# Changing a nanobody against ThiS, one candidate at a time

The starting design is a 125-residue nanobody that sits along a strand of the thiamine biosynthesis protein ThiS, from unclassified Candidatus Rokubacteria. All structures and binding outcomes here are computed predictions, not laboratory measurements.

Target: MKVILRNPKREVQVAGGRRVKDVLRELEIIPETVLVIRGDTLVTADQMVTDDDTIELRPVMSGGSASRGAPRGEASGEMIGDAS

Starting nanobody: DVQLVESGGGLVQPGGSLRLSCAASGRTSSTKAVGWFRQAPGKEREFVVAILRGNITLDAVSLEGRFTISRDNAKNTVYLQINSLRPEDTAVYYCASSRQSPVMGLTRPAEYDYWGQGTLVTVSS

Co-folded model of the target and the binder:
Amino acid sequence: MKVILRNPKREVQVAGGRRVKDVLRELEIIPETVLVIRGDTLVTADQMVTDDDTIELRPVMSGGSASRGAPRGEASGEMIGDAS
Amino acid sequence: DVQLVESGGGLVQPGGSLRLSCAASGRTSSTKAVGWFRQAPGKEREFVVAILRGNITLDAVSLEGRFTISRDNAKNTVYLQINSLRPEDTAVYYCASSRQSPVMGLTRPAEYDYWGQGTLVTVSS
Repeated sequence: MKVILRNPKREVQVAGGRRVKDVLRELEIIPETVLVIRGDTLVTADQMVTDDDTIELRPVMSGGSASRGAPRGEASGEMIGDAS
Repeated sequence: DVQLVESGGGLVQPGGSLRLSCAASGRTSSTKAVGWFRQAPGKEREFVVAILRGNITLDAVSLEGRFTISRDNAKNTVYLQINSLRPEDTAVYYCASSRQSPVMGLTRPAEYDYWGQGTLVTVSS
């Protein structure tokens, strides 16, 4: 299967035939940090993907009413690739 | 420690193809990813492609799929196949290995623990 990453745009080739969360775990991606999109549809971590599927990962954004009442994460921006 | 040696660089014509090799020796059992980078004169080192355990590959889309990575575990060797060569592909090509494989960070040279000396690819008519 193909996993599309952005900033910069990259393609990952990885095995399908398993749940989205298992794919993300193998890629060492924290599921809570990304939205998973197949075509125009959000998919959940428990959904199955096949070897022919393509998914896109988008960073989770602090938008809308969630950001009014919720603290932002750490000021150092722990969602970027140079953390840790 | 791991030692990496690149080979296969040289002079090629535009539209040609070249296969680079990265032979690994030493404590290779801790290697989780091998990446290829390149550095053209006057430019920063640029990510090309990487291969992780489980035959997971990571490609820079800007290179239009012209660069294909593969691995021969029996020989501890990673290959870079470069097709449809262009003059802008002229660079020193480096292989590097990482003991960690956070796919989000593998485009960064700082994520790689060991580096080869590089092999020069020159594309000119």

With each chain numbered sequentially, the nanobody's CDR2 residues Thr57 and Asp59 pair with the backbone of target Gln13 and Glu11. Its Ile56, Val103 and Met104 cover largely nonpolar surface, while its Leu58, Val61 and Thr107 gather around target Arg10. Each candidate changes the baseline, the best nanobody so far.

## p.Thr57Ser, p.Asp59Glu and p.Glu111Asn

Thr57 and Asp59 hold the target strand, while Glu111 has no lasting contact. What do three conservative changes do?

Result: Predicted binding is reduced, with no reliable placement. Side chains may influence backbone pairing, but no single change can be blamed.

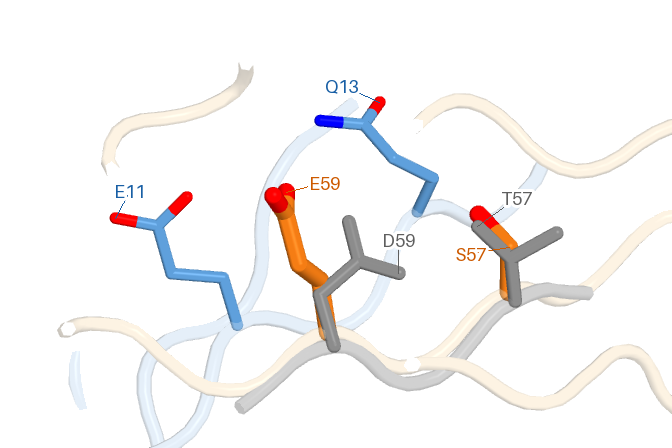
Changes p.Thr57Ser and p.Asp59Glu (old side chains gray, new orange) beside target Glu11 and Gln13 (blue). Here and below, any dashes link polar atoms that lie close in one sampled model; the text follows the consensus of the predictions, so the two can differ.

## p.Ser101Tyr

Ser101, in CDR3, grazes target Leu27 and Glu28. How does an aromatic ring fare?

Result: It reduces predicted binding and leaves the pose uncertain. Tyrosine may be too bulky here.

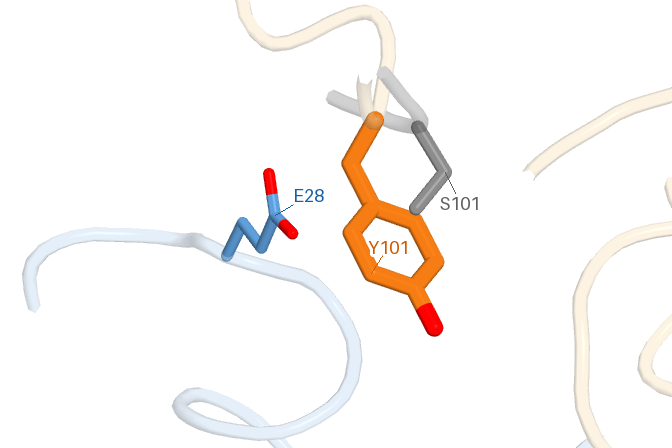
p.Ser101Tyr, overlaid on the baseline pose, near target Glu28.

## p.Ser101Pro

What about proline at the same lightly touching position?

Result: Predicted binding is again reduced, without a settled pose. Both replacements may remove something that small, flexible serine provides.

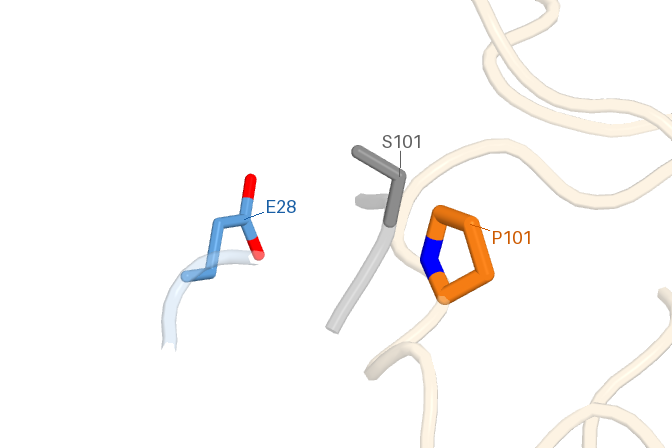
p.Ser101Pro near target Glu28.

## p.Ile56Tyr

Ile56 rests between target strand residue Val14 and helix residues Glu26 and Leu27. What does tyrosine do there?

Result: Predicted binding is greatly reduced, and no convincing complex forms. The ring probably cannot fit the space isoleucine fills.

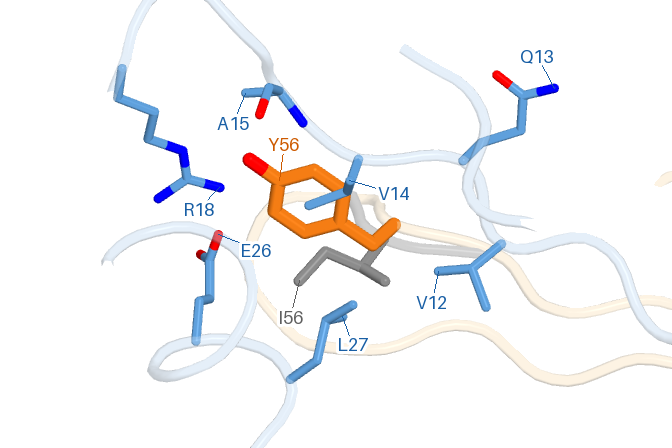
p.Ile56Tyr, overlaid on the baseline pose, among target Val14, Glu26 and Leu27.

## p.Gly54Arg

Gly54, in CDR2, has no steady partner. What happens with a long, positive side chain?

Result: Predicted binding is improved, making this the baseline. Arg54 forms a salt bridge with target Glu26, the likely reason. The pose shifts, trading the nanobody's Thr57 backbone bond for one between its Val61 and target Lys9.

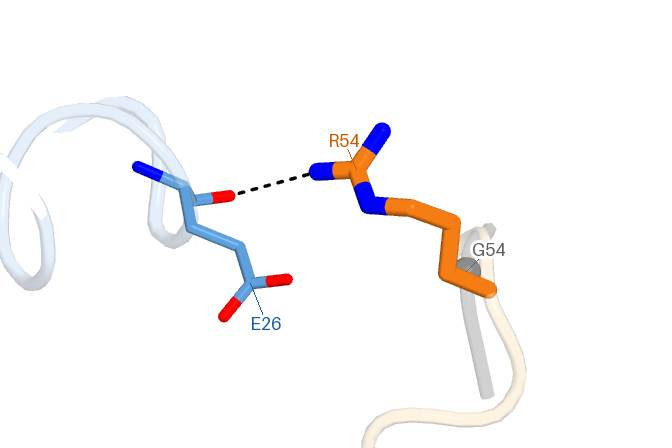
p.Gly54Arg beside target Glu26, with the old nanobody overlaid on the new pose.

## p.Met104Glu

Met104, in CDR3, touches target Leu5 and Pro59 and makes a backbone hydrogen bond to target Arg10. How does glutamate compare?

Result: Predicted binding is sharply reduced, with no dependable pose. Burying a charge among nonpolar residues is probably costly.

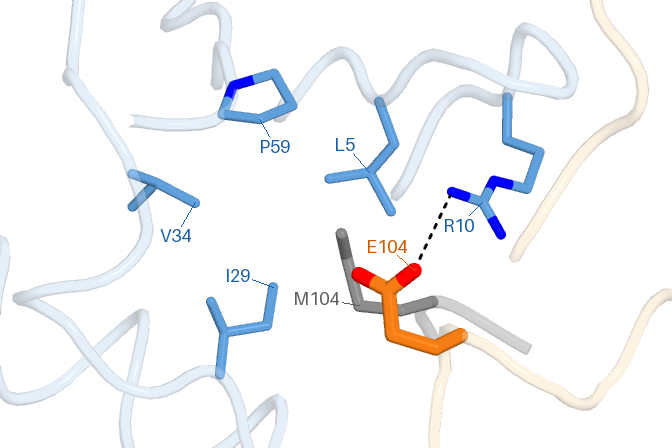
p.Met104Glu among target Leu5, Arg10, Ile29 and Pro59.

## p.Ser29Asn and p.Ser30Leu

Neither CDR1 serine steadily touches the target. Does changing them matter?

Result: The pair reduces predicted binding. Neither new residue engages the target, though nanobody Ile56 loses target Leu27 and nanobody Met104 regains target Ile29. The contacts offer no clear explanation.

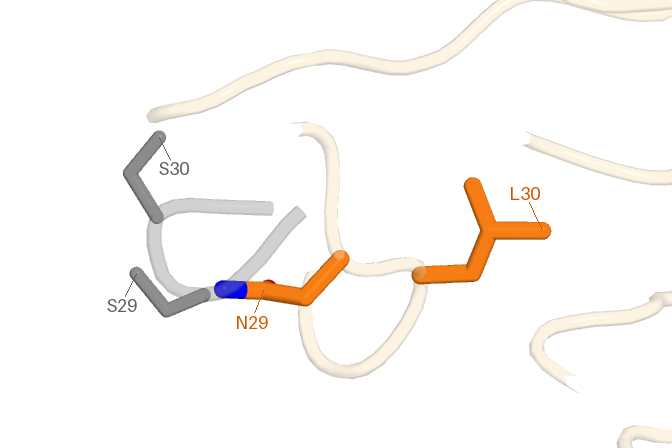
p.Ser29Asn and p.Ser30Leu, with the old nanobody overlaid on the new pose and no target residue nearby.

## p.Ser30Ala

What if the unengaged Ser30 simply loses its hydroxyl?

Result: Predicted binding is essentially unchanged, and serine stays. Alanine finds no steady partner either.

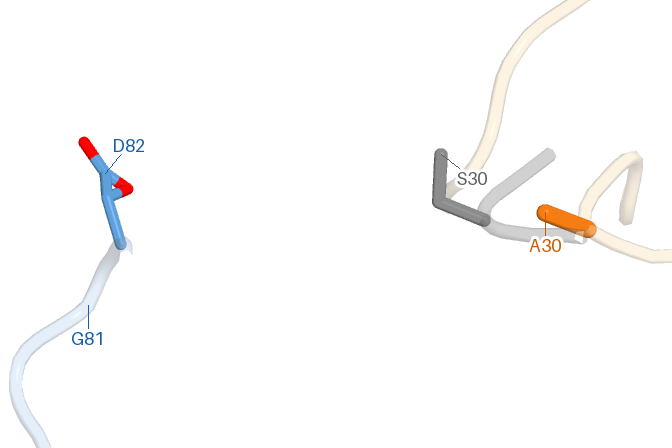
p.Ser30Ala near target Gly81 and Asp82.

## p.Ser30Thr, p.Arg54Tyr and p.Thr107Ile

Ser30 is free, Arg54 pairs with target Glu26, and CDR3's Thr107 meets target Pro8 and Arg10. What does replacing all three do?

Result: Predicted binding is greatly reduced, and placement becomes unreliable. Losing the salt bridge or the polar group at 107 could contribute.

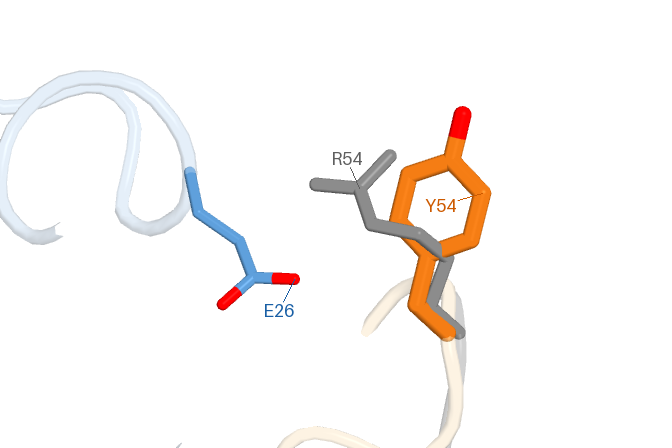
p.Arg54Tyr, overlaid on the baseline pose, beside target Glu26.

## p.Leu58Ile

Leu58, in CDR2, lies against target Arg10 and Val12. Does its branching matter?

Result: Predicted binding is about the same, so the baseline stands. Contacts shuffle elsewhere, but isoleucine touches the same residues, suggesting either shape fits.

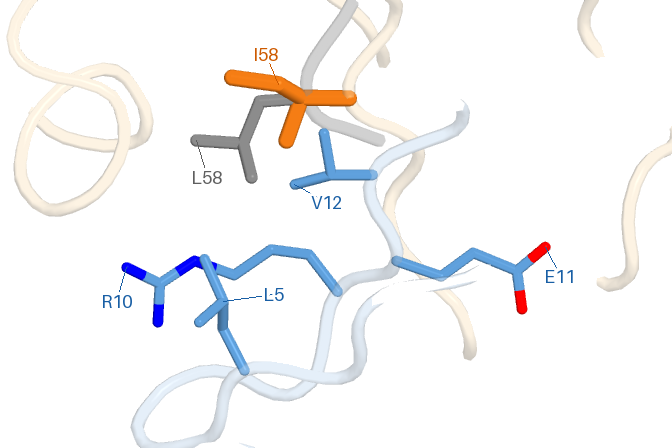
p.Leu58Ile beside target Arg10 and Val12.

## p.Thr107Ser

Thr107 leans on target Pro8 and Arg10. What follows from removing its methyl group?

Result: The change improves predicted binding and is kept. Ser107 retains both contacts and hydrogen-bonds to target Arg10, which nanobody Phe47 now also touches. The smaller side chain may orient its hydroxyl more freely.

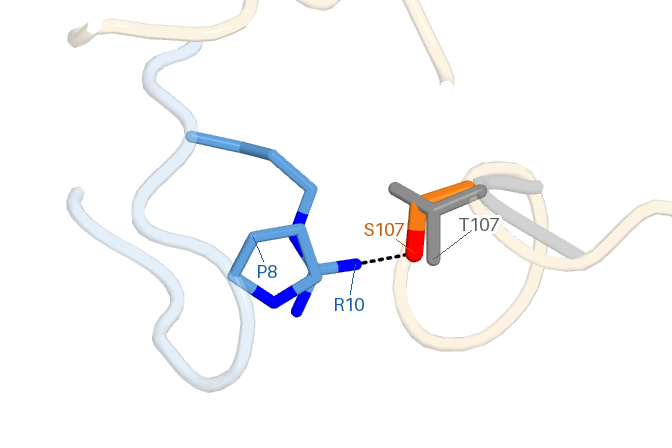
p.Thr107Ser beside target Pro8 and Arg10.

## p.Leu58Ile and p.Pro102Arg

Leu58 still meets target Arg10 and Val12, while CDR3's Pro102 has no regular partner. How do these changes fare together?

Result: Predicted binding is improved, and both carry forward. Ile58 keeps those contacts, and Arg102 brushes target Glu28. The pose shifts, bringing nanobody Thr31 and Val34 onto target Met79. Since p.Leu58Ile was neutral on an earlier baseline, added charge or loop freedom at 102 may matter, though that change is untested alone.

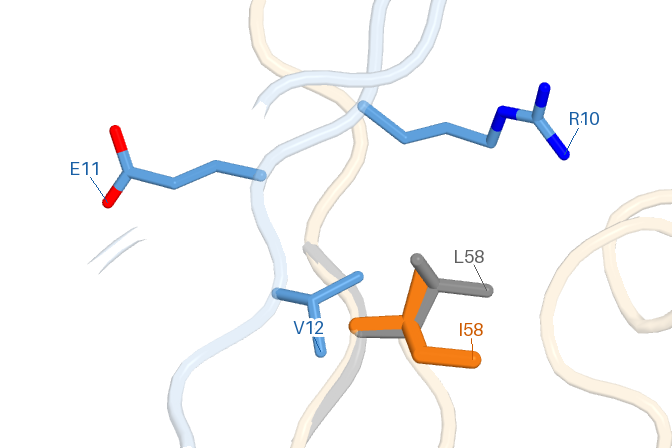
p.Leu58Ile beside target Arg10 and Val12, with the old nanobody overlaid on the new pose.

## p.Arg54Gly, p.Val103Leu and p.Ser107Leu

Arg54 bonds with target Glu26 and Asp82, Val103 touches target Leu27, and Ser107 hydrogen-bonds to target Arg10. What do glycine and two leucines bring?

Result: Predicted binding is strongly reduced, with no trustworthy pose. Lost polar bonds are plausible causes, as is crowding at 103.

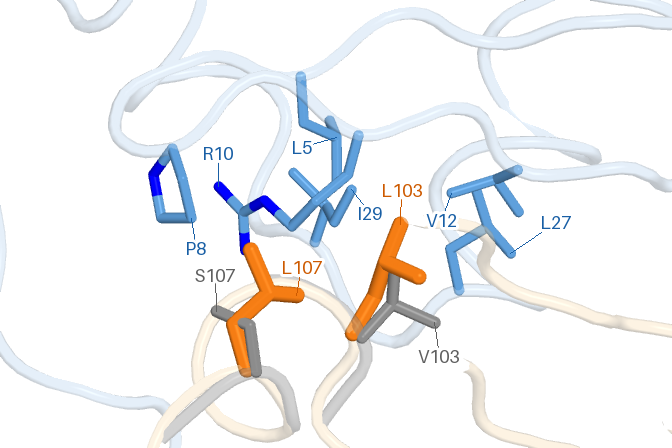
p.Val103Leu and p.Ser107Leu, overlaid on the baseline pose, near target Arg10 and Leu27.

## p.Ser29Tyr, p.Arg53His and p.Val103Tyr

Ser29 now touches target Gly77, and Val103 meets target Leu27. CDR2's Arg53 bonds to the target's Glu26 backbone and Glu28 side chain. How do three rings fare?

Result: They greatly reduce predicted binding and leave the complex ill-defined. A lost salt bridge at 53 or added bulk could be responsible.

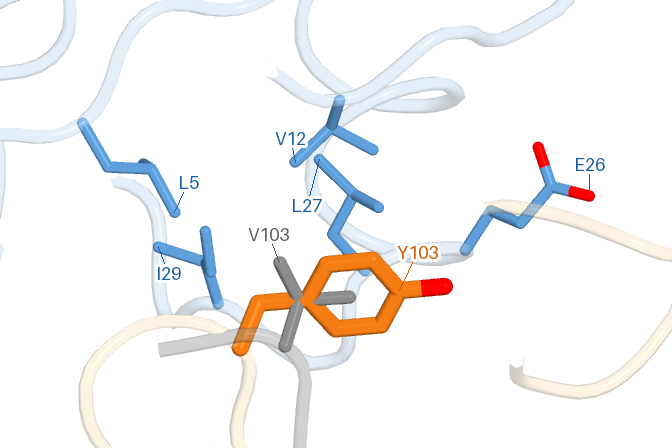
p.Val103Tyr among target Val12, Leu27 and Ile29.

## p.Ile56Lys and p.Ser107Leu

Ile56 covers target Val14, Glu26 and Leu27, while Ser107 bonds to target Arg10. What if one becomes charged and the other nonpolar?

Result: Predicted binding is much reduced, and no clear pose emerges. Lysine may suit the nonpolar patch poorly, and leucine lacks serine's hydroxyl, but these effects cannot be separated.

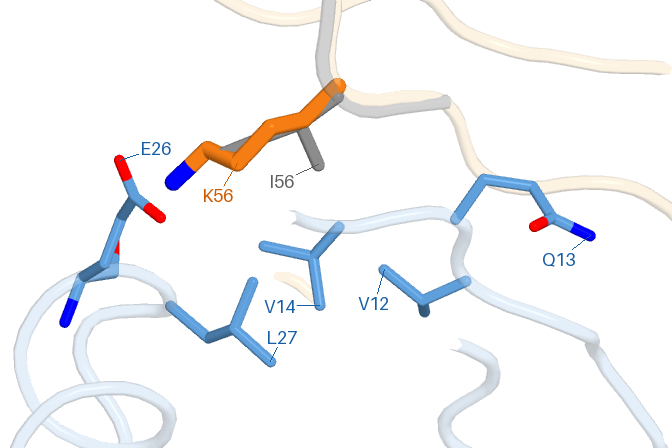
p.Ile56Lys, overlaid on the baseline pose, near target Val14, Glu26 and Leu27.

## p.Met104Gln, p.Gly105Glu and p.Ser107Asp

Met104 touches target Leu5 and Ile29, and both it and Ser107 bond to target Arg10. Gly105 has no steady contact. What does a more acidic CDR3 do?

Result: Predicted binding is improved, and all three join the baseline. Asp107 forms a salt bridge with target Arg10, which Glu105 skims. Gln104 keeps the backbone bond and the contact with target Ile29. Charge pairing plausibly helps, and neutral glutamine may fit where glutamate did not, though no change is isolated.

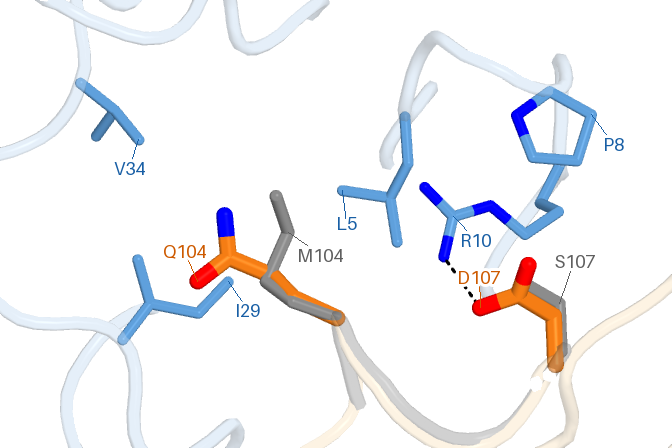
p.Met104Gln and p.Ser107Asp near target Leu5, Arg10 and Ile29.

## p.Thr28Arg

Thr28, in CDR1, hydrogen-bonds to the target's Gly77 backbone and touches its Met79. How does arginine compare?

Result: Predicted binding is effectively unchanged, so threonine stays. Arg28 holds neither contact, suggesting they contribute little.

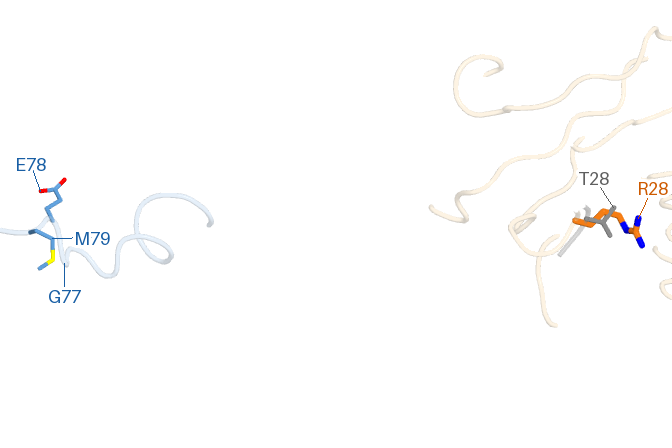
p.Thr28Arg near target Gly77, Glu78 and Met79.

## The best design and what ThiS wants

The best design carries p.Gly54Arg, p.Leu58Ile, p.Pro102Arg, p.Met104Gln, p.Gly105Glu and p.Thr107Asp. Its predicted binding is greatly improved over the start, with a confidently modelled interface.

Final nanobody: DVQLVESGGGLVQPGGSLRLSCAASGRTSSTKAVGWFRQAPGKEREFVVAILRRNITIDAVSLEGRFTISRDNAKNTVYLQINSLRPEDTAVYYCASSRQSRVQELDRPAEYDYWGQGTLVTVSS

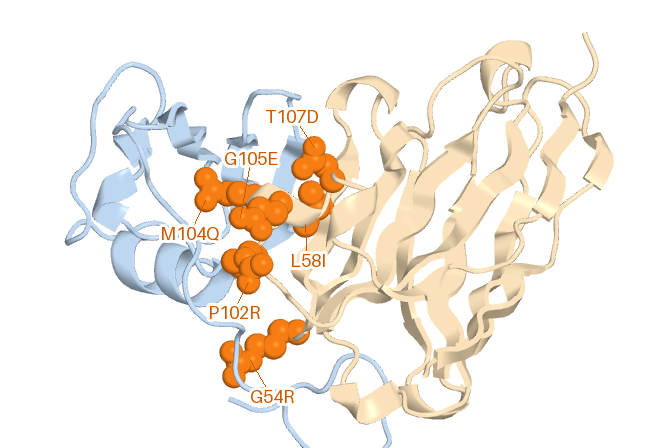
The final complex, with the target pale blue, the nanobody pale orange and changed side chains as orange spheres.

The predictions favor backbone pairing along target Lys9 to Gln13, through nanobody positions 57, 59 and 61. Beside it, they favor compact nonpolar side chains: Ile56, leucine or isoleucine at 58, and Val103, covering target Val12, Val14 and Leu27. CDR1 and the framework also meet target Gly77 to Asp82, though that patch's importance is less tested.

Around this core, the predictions favor complementary charges: Arg54 for target Glu26, possibly Arg102 for target Glu28, and a small polar or acidic residue at 107 for target Arg10. They also favor keeping nanobody Ser101. They disfavor tyrosine at 56, glutamate at 104 and, on the evidence of combined changes only, lysine at 56, larger residues at 103 and nonpolar ones at 107.